User: The target is a DUF6457 domain-containing protein from Brachybacterium, possibly just one domain: MPRKDDPVTMATLRSFNAAMSAHLGMPQEVDDEVTEMYLALTGAVASEIVRPAAPFAGLFAGWLVGSGKAESLEDAAVMVAEAMRSVEFERPAEGEGPAENEGPAEGEER

The starting minibinder is: DEEEFDDIFELADLLLDKAYRAIRRIKRAARSGEISPEEARRLRRRALLYAILAIMFYLRARRARRSGERPRELGISLEDLRRLAARFEREFA

Predicted structure:
């Protein structure tokens, strides 16, 4: 589990987000509430999918805002979360063996 | 245990629906001048936060059910979700 409840870590994250959004000239600042929403979103991705998937939630949200499909960073975060409820994809690591691995014949069928 | 999962799904969906309804009410209040644009933005952000938290409970419960784990193993519980929903009601009722 990430160490998101460490006060120094959280203060650093909020300071970084504020500084970066200002530096990039973002029309919407990544303030404490946006930070909280994205921690909730990426934490859900990390626990529901796999840890390496977490940054891609931000990628999808950024695209939604940049393409004009989402009005704000908050809307984008909710849109990505809603998409996670709807999308279906193969989950070979969720207690299923590698029975449907189309790659090399690693480990045969069960 | 199946009952707890179903209760979590149901309450998460209800909270999500209530958050979306609150967002619509906030938009109407802003258009009518009942609240300022700044206050509408603040309230809308709060409602969206409740929406994403509700979805988080849903997703973690779905994961726990799929993997044969208890909701607490993924850091959630029906009791926690009830507290979240009660907080929403106090804030948006």
């Amino acid at each position: 589990m990430p160490r998101k409840d460490d006060p120094v870590t959280m203060a650093t994250l909020r300071s970084f987000n504020a500084a970066m959004s200002a530096h990039l000239g973002m029309p919407q600042e990544v303030d404490d509430e946006v930070t909280e929403m994205y921690l909730a979103l990426t934490g859900a991705v990390a626990s529901e999918i796999v840890r390496p998937a977490a940054p891609f939630a931000g990628l999808f949200a950024g695209w939604l805002v940049g393409s004009g499909k989402a009005e704000s960073l908050e809307d984008a975060a909710v849109m990505v979360a809603e998409a996670m409820r709807s999308v279906e994809f193969e989950r070979p690591a969720e207690g299923e063996g590698p029975a449907e691995n189309e790659g090399p014949a690693e480990g045969e069928e069960r | 245990d199946e009952e707890e999962f179903d209760d979590i799904f149901e309450l998460a969906d209800l909270l999500l629906d209530k958050a979306y309804r609150a967002i619509r009410r906030i938009k109407r209040a802003a258009r009518s001048g009942e609240i300022s644009p700044e206050e509408a933005r603040r309230l809308r952000r709060r409602a969206l936060l409740y929406a994403i938290l509700a979805i988080m409970f849903y997703l973690r419960a779905r994961r726990a059910r799929r993997s044969g784990e208890r909701p607490r193993e993924l850091g959630i519980s029906l009791e926690d979700l009830r507290r979240l929903a009660a907080r929403f009601e106090r804030e948006f009722a």

Where do they meet?

Expert: The binder's first two helices lie against a largely helical target surface. Nonpolar Val78, Ala81 and Met84 are flanked there by acidic residues and Arg85. All structures and binding outcomes here come from evaluating computer models, not from measurement.

User: What does mutating the binder's tyrosine 58 to valine do?

Expert: The modelled interface deteriorates. On helix 2, Tyr58 rests against the target's Arg85, which valine only grazes, probably because it is too short.

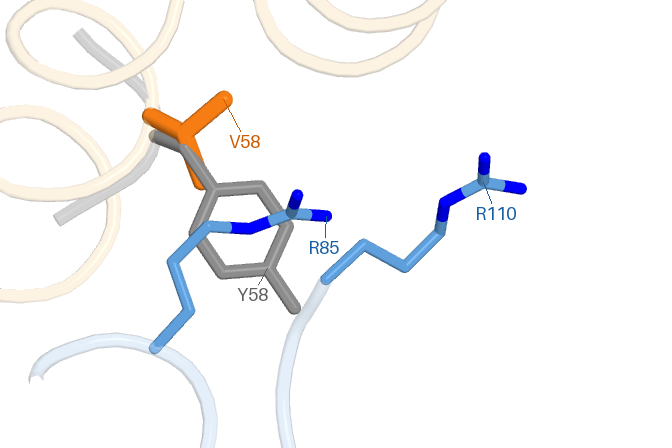
Tyrosine 58 to valine near Arg85 and Arg110, with the old side chain gray, the new one orange and target residues blue. Throughout, dashed lines are the polar contacts of just the one model drawn; a bond that most other predictions lack is treated as absent in the text.

User: And arginine 45 to leucine?

Expert: It is predicted to diminish binding sharply. Arg45, on helix 2, forms salt bridges with the target's Asp31, Glu33 and Glu74. The mutant cannot be placed reliably, so its contacts are unknown, but leucine has no charge to offer that acidic cluster.

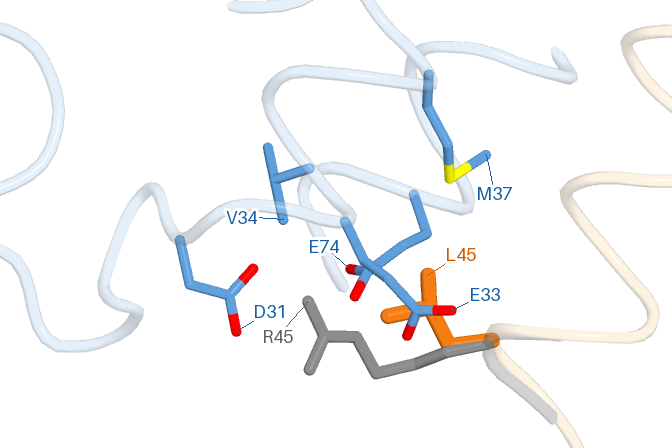
Arginine 45 to leucine, overlaid on the earlier pose, near Asp31, Glu33 and Glu74.

User: What about tyrosine 58 to tryptophan?

Expert: This mutant comes out ahead in the prediction and becomes the running best. Both rings lie against the target's Arg85, and the broader one may cover it better. The gain comes despite the binder's Arg66 losing a salt bridge to target Glu94.

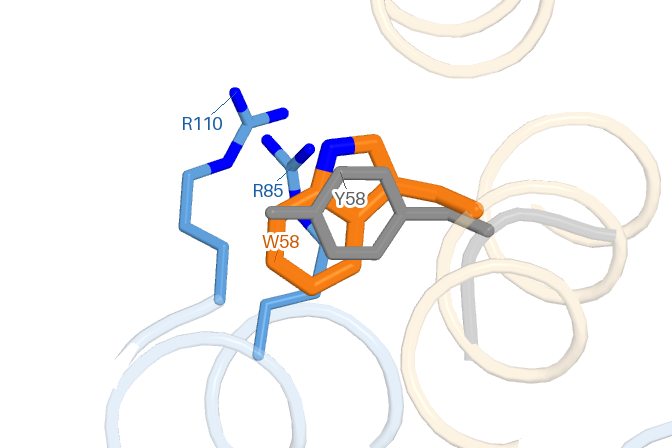
Tyrosine 58 to tryptophan beside Arg85 and Arg110.

User: Keeping Trp58, how does leucine 49 to threonine fare?

Expert: The modelled interaction gets stronger, so Thr49 joins the running best. On helix 2, leucine touched the target's Glu36, while threonine just brushes Glu33 and Met37. The binder's Leu48 also gains contact with target Asp75. A small polar residue may suit these acidic surroundings better.

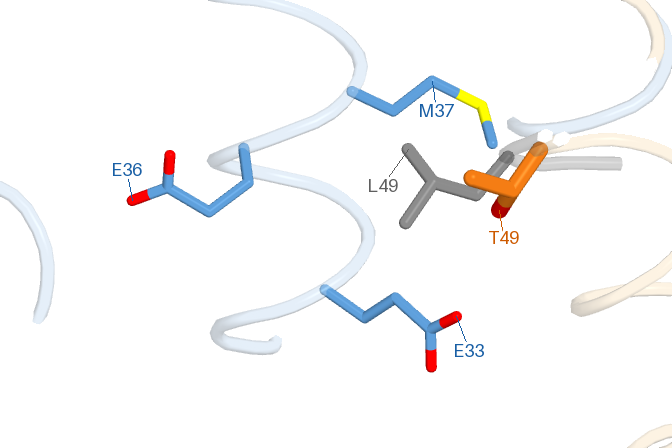
Leucine 49 to threonine near Glu33, Glu36 and Met37.

User: Arginine 62 to valine?

Expert: The calculation strongly disfavors it. From helix 2, Arg62 hydrogen-bonds to the backbone of the target's Met84 and Arg85. Valine's side chain cannot donate such bonds and keeps no steady contact.

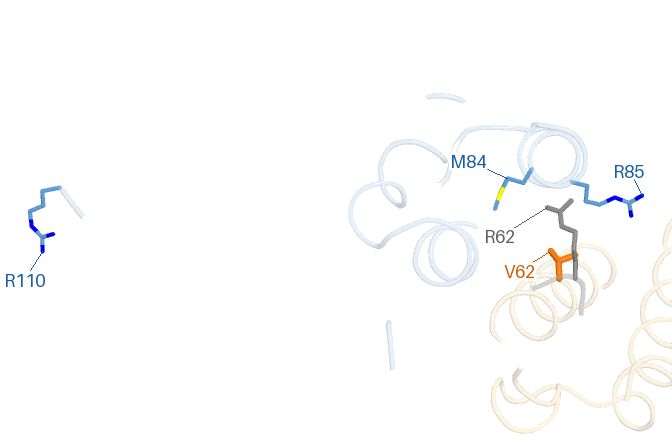
Arginine 62 to valine near Met84, Arg85 and Arg110.

User: What happens with aspartate 13 to glutamine?

Expert: The modelled interaction gets weaker. In the running best, Asp13 on helix 1 pairs with the target's Arg85 and Arg110. Glutamine retains only a hydrogen bond to Arg85, suggesting that the negative charge matters.

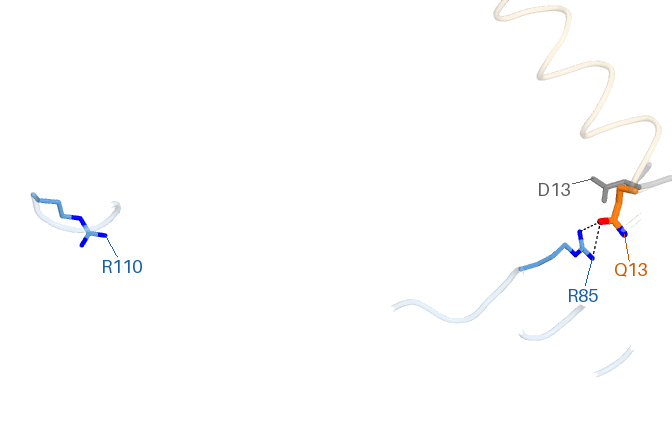
Aspartate 13 to glutamine with Arg85 and Arg110.

User: And isoleucine 55 to glutamine?

Expert: It comes out far behind in the prediction. Ile55, midway along helix 2, nestles against the target's Ala81, Glu82 and Arg85. Glutamine still touches Ala81 and hydrogen-bonds to Arg85, but that apparently cannot replace the nonpolar packing.

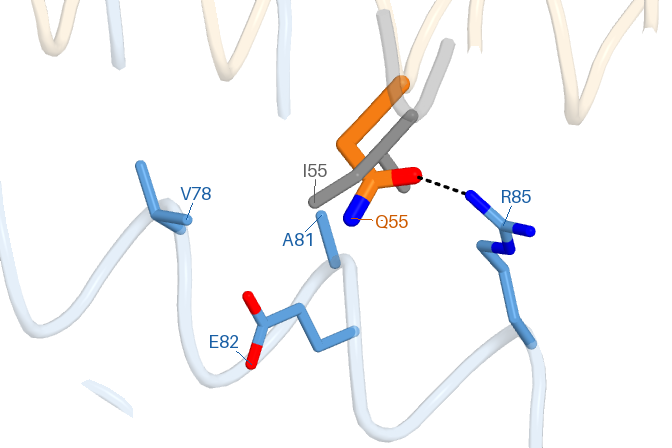
Isoleucine 55 to glutamine among Ala81, Glu82 and Arg85.

User: How about leucine 59 to valine?

Expert: The modelled interface deteriorates badly. One helical turn beyond Ile55, Leu59 leans on the target's Met84 and Arg85. No dependable binding arrangement emerges for the mutant; valine, though also nonpolar, may lack the reach.

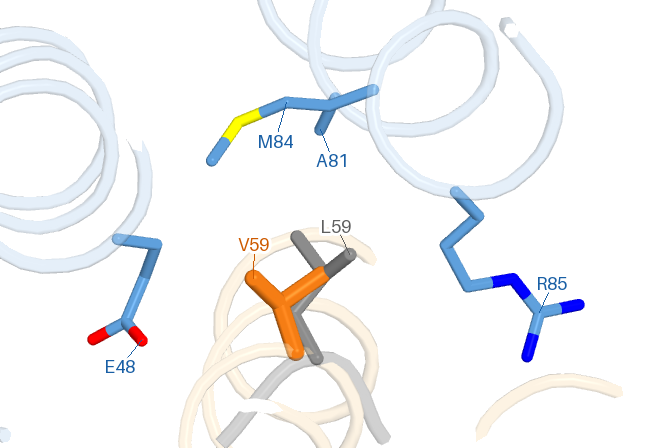
Leucine 59 to valine near Met84 and Arg85.

User: What does arginine 45 to histidine give?

Expert: Predicted binding diminishes greatly. Histidine touches the target's Glu33 and Glu74 and hydrogen-bonds to the latter, but arginine's salt bridges are gone. Histidine is mostly neutral, so this result and the leucine one both point to a need for positive charge.

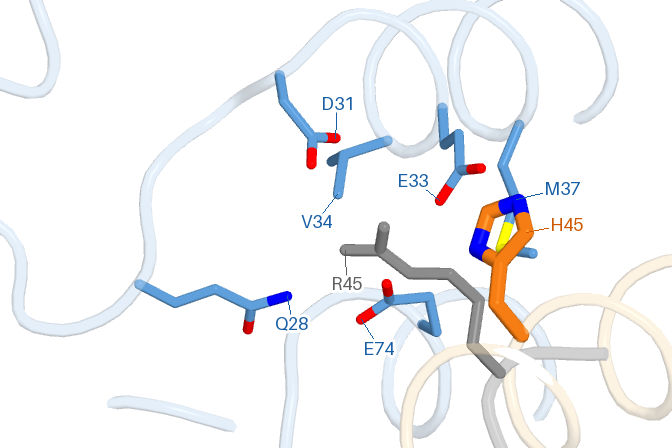
Arginine 45 to histidine facing Asp31, Glu33 and Glu74.

User: Isoleucine 55 to threonine?

Expert: The modelled interaction gets much weaker. Threonine stays against the target's Ala81 and Arg85 but loses Glu82, and the binder's Ile52 shifts from target Leu41 toward Val78. As with glutamine, a polar side chain seems a poor substitute here.

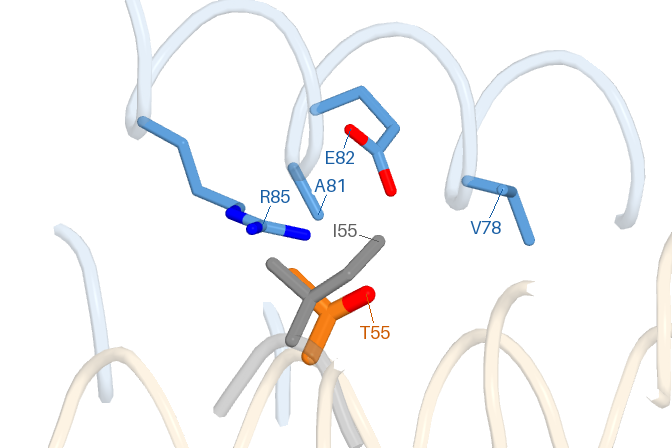
Isoleucine 55 to threonine near Ala81, Glu82 and Arg85.

User: And arginine 63 to lysine?

Expert: The prediction is essentially unchanged, and the running best keeps Arg63. Late in helix 2, either residue hydrogen-bonds to the backbone of the target's Ser47 and rests against Glu48, which probably makes them interchangeable.

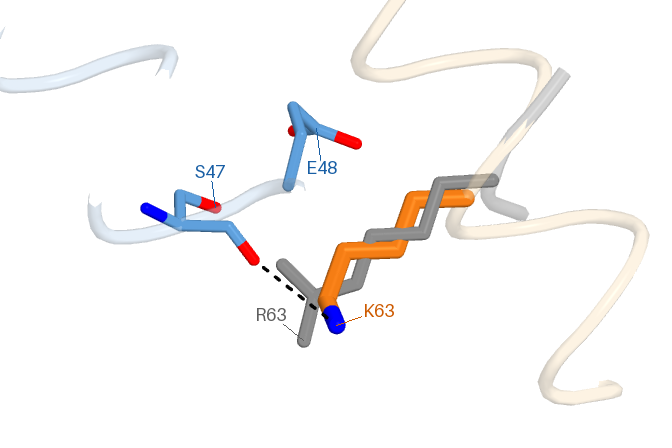
Arginine 63 to lysine beside Ser47 and Glu48.

User: What about leucine 16 to tryptophan?

Expert: This mutation is heavily disfavored by the calculation. Leu16, on helix 1, only skims the target's Glu82 and Arg85. The mutant's placement is too uncertain to describe, though the bulky ring may simply not fit.

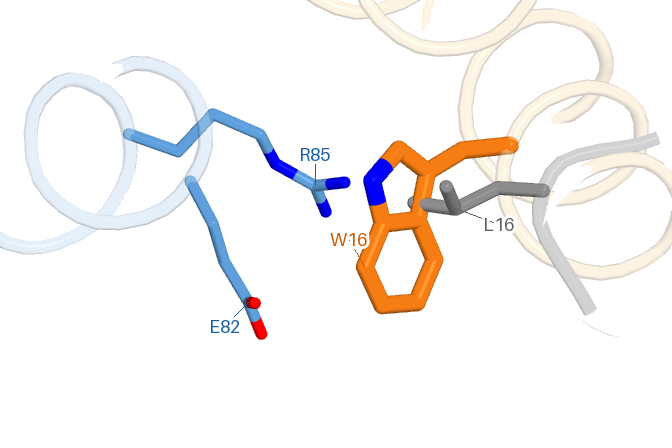
Leucine 16 to tryptophan near Glu82 and Arg85.

User: How does phenylalanine 9 to tyrosine do?

Expert: It comes out behind in the prediction. Phe9, on helix 1, lies against Arg110, the target's last residue. Tyrosine hardly meets it, and the binder's Asp13 loses its salt bridge there. The added hydroxyl may unsettle this tail, although its contacts also vanish in several unrelated mutants.

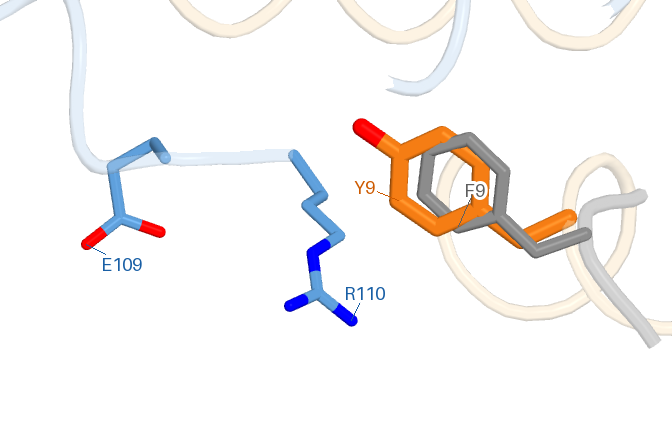
Phenylalanine 9 to tyrosine near Glu109 and Arg110.

User: Arginine 62 to lysine?

Expert: The modelled interface deteriorates severely. Lysine keeps the charge but loses the backbone hydrogen bonds to the target's Met84 and Arg85, making only glancing contact with Arg85. Taken with valine, this suggests the position needs arginine's reach and its forked hydrogen-bonding tip.

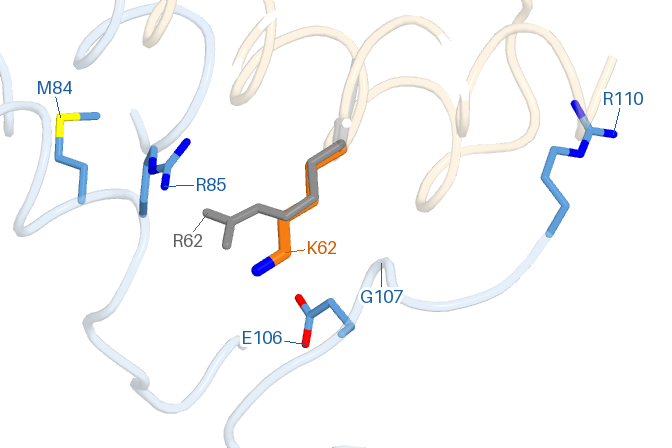
Arginine 62 to lysine near Met84, Arg85 and Arg110.

User: And arginine 66 to lysine?

Expert: The mutation is predicted to diminish binding. Near the end of helix 2, Arg66 just brushes the target's Gly107 and Glu108, while lysine holds no steady contact. The binder's Phe9, Asp13 and Trp58 also let go of target Arg110, but the contacts do not show why.

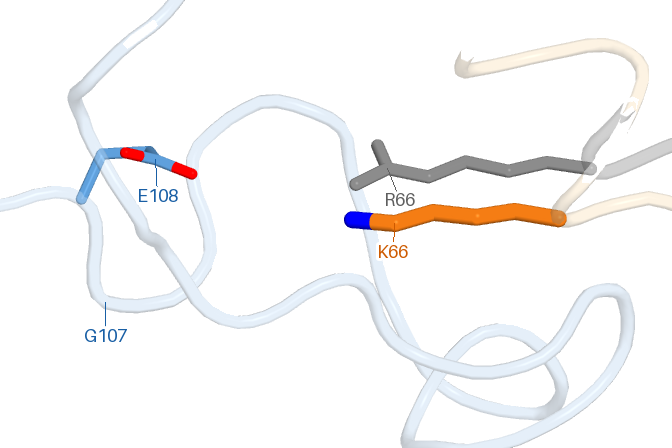
Arginine 66 to lysine near Gly107 and Glu108.

User: What does isoleucine 52 to methionine do?

Expert: The modelled interface improves, making this mutant the running best. On helix 2, isoleucine contacts the target's Met37, Leu41, Ala77 and Ala81. Methionine trades Leu41 for Val78 and keeps the rest. Its flexible chain may fit this nonpolar patch more closely.

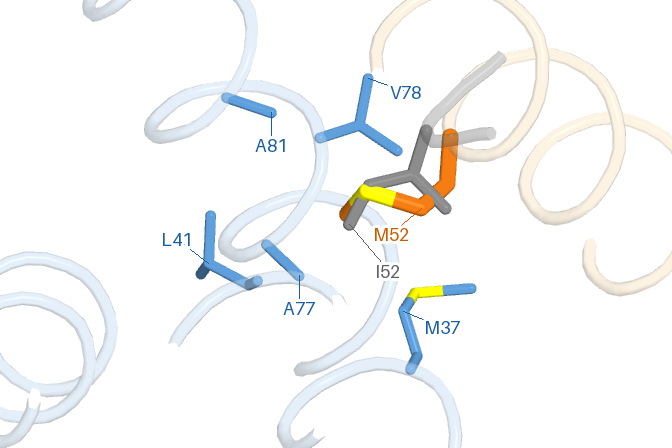
Isoleucine 52 to methionine among Met37, Leu41, Ala77, Val78 and Ala81.

User: Which design is best overall?

Expert: The one combining tyrosine 58 to tryptophan, leucine 49 to threonine and isoleucine 52 to methionine. It comes out far ahead of the start in the prediction, with a confidently modelled interface.

Its sequence is: DEEEFDDIFELADLLLDKAYRAIRRIKRAARSGEISPEEARRLRRRALTYAMLAIMFWLRARRARRSGERPRELGISLEDLRRLAARFEREFA

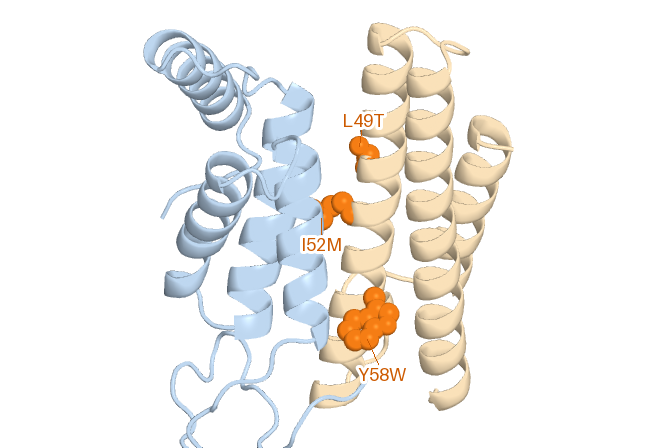
The final complex, with the target pale blue, the binder pale orange and the changed side chains as orange spheres.

User: So what does this target want from a binder?

Expert: The predictions favor a nonpolar center along the binder's helix 2: Met52, Ile55 and Leu59 covering the target's Ala77, Val78, Ala81 and Met84, with a large ring at binder position 58 against target Arg85.

Around it, they favor matched polar groups. The binder's Arg45 meets the acidic cluster, its Arg62 bonds to the target backbone, and its Asp13 pairs with target Arg85 and Arg110. On the binder, they also prefer Thr49, Phe9 and Arg66, while position 63 accepts arginine or lysine.

The changes they disfavor in the binder include removing the charge at 13 or 45, making 55 polar, shortening 58 or 59, putting tryptophan at 16, and swapping arginine for lysine at 62 or 66.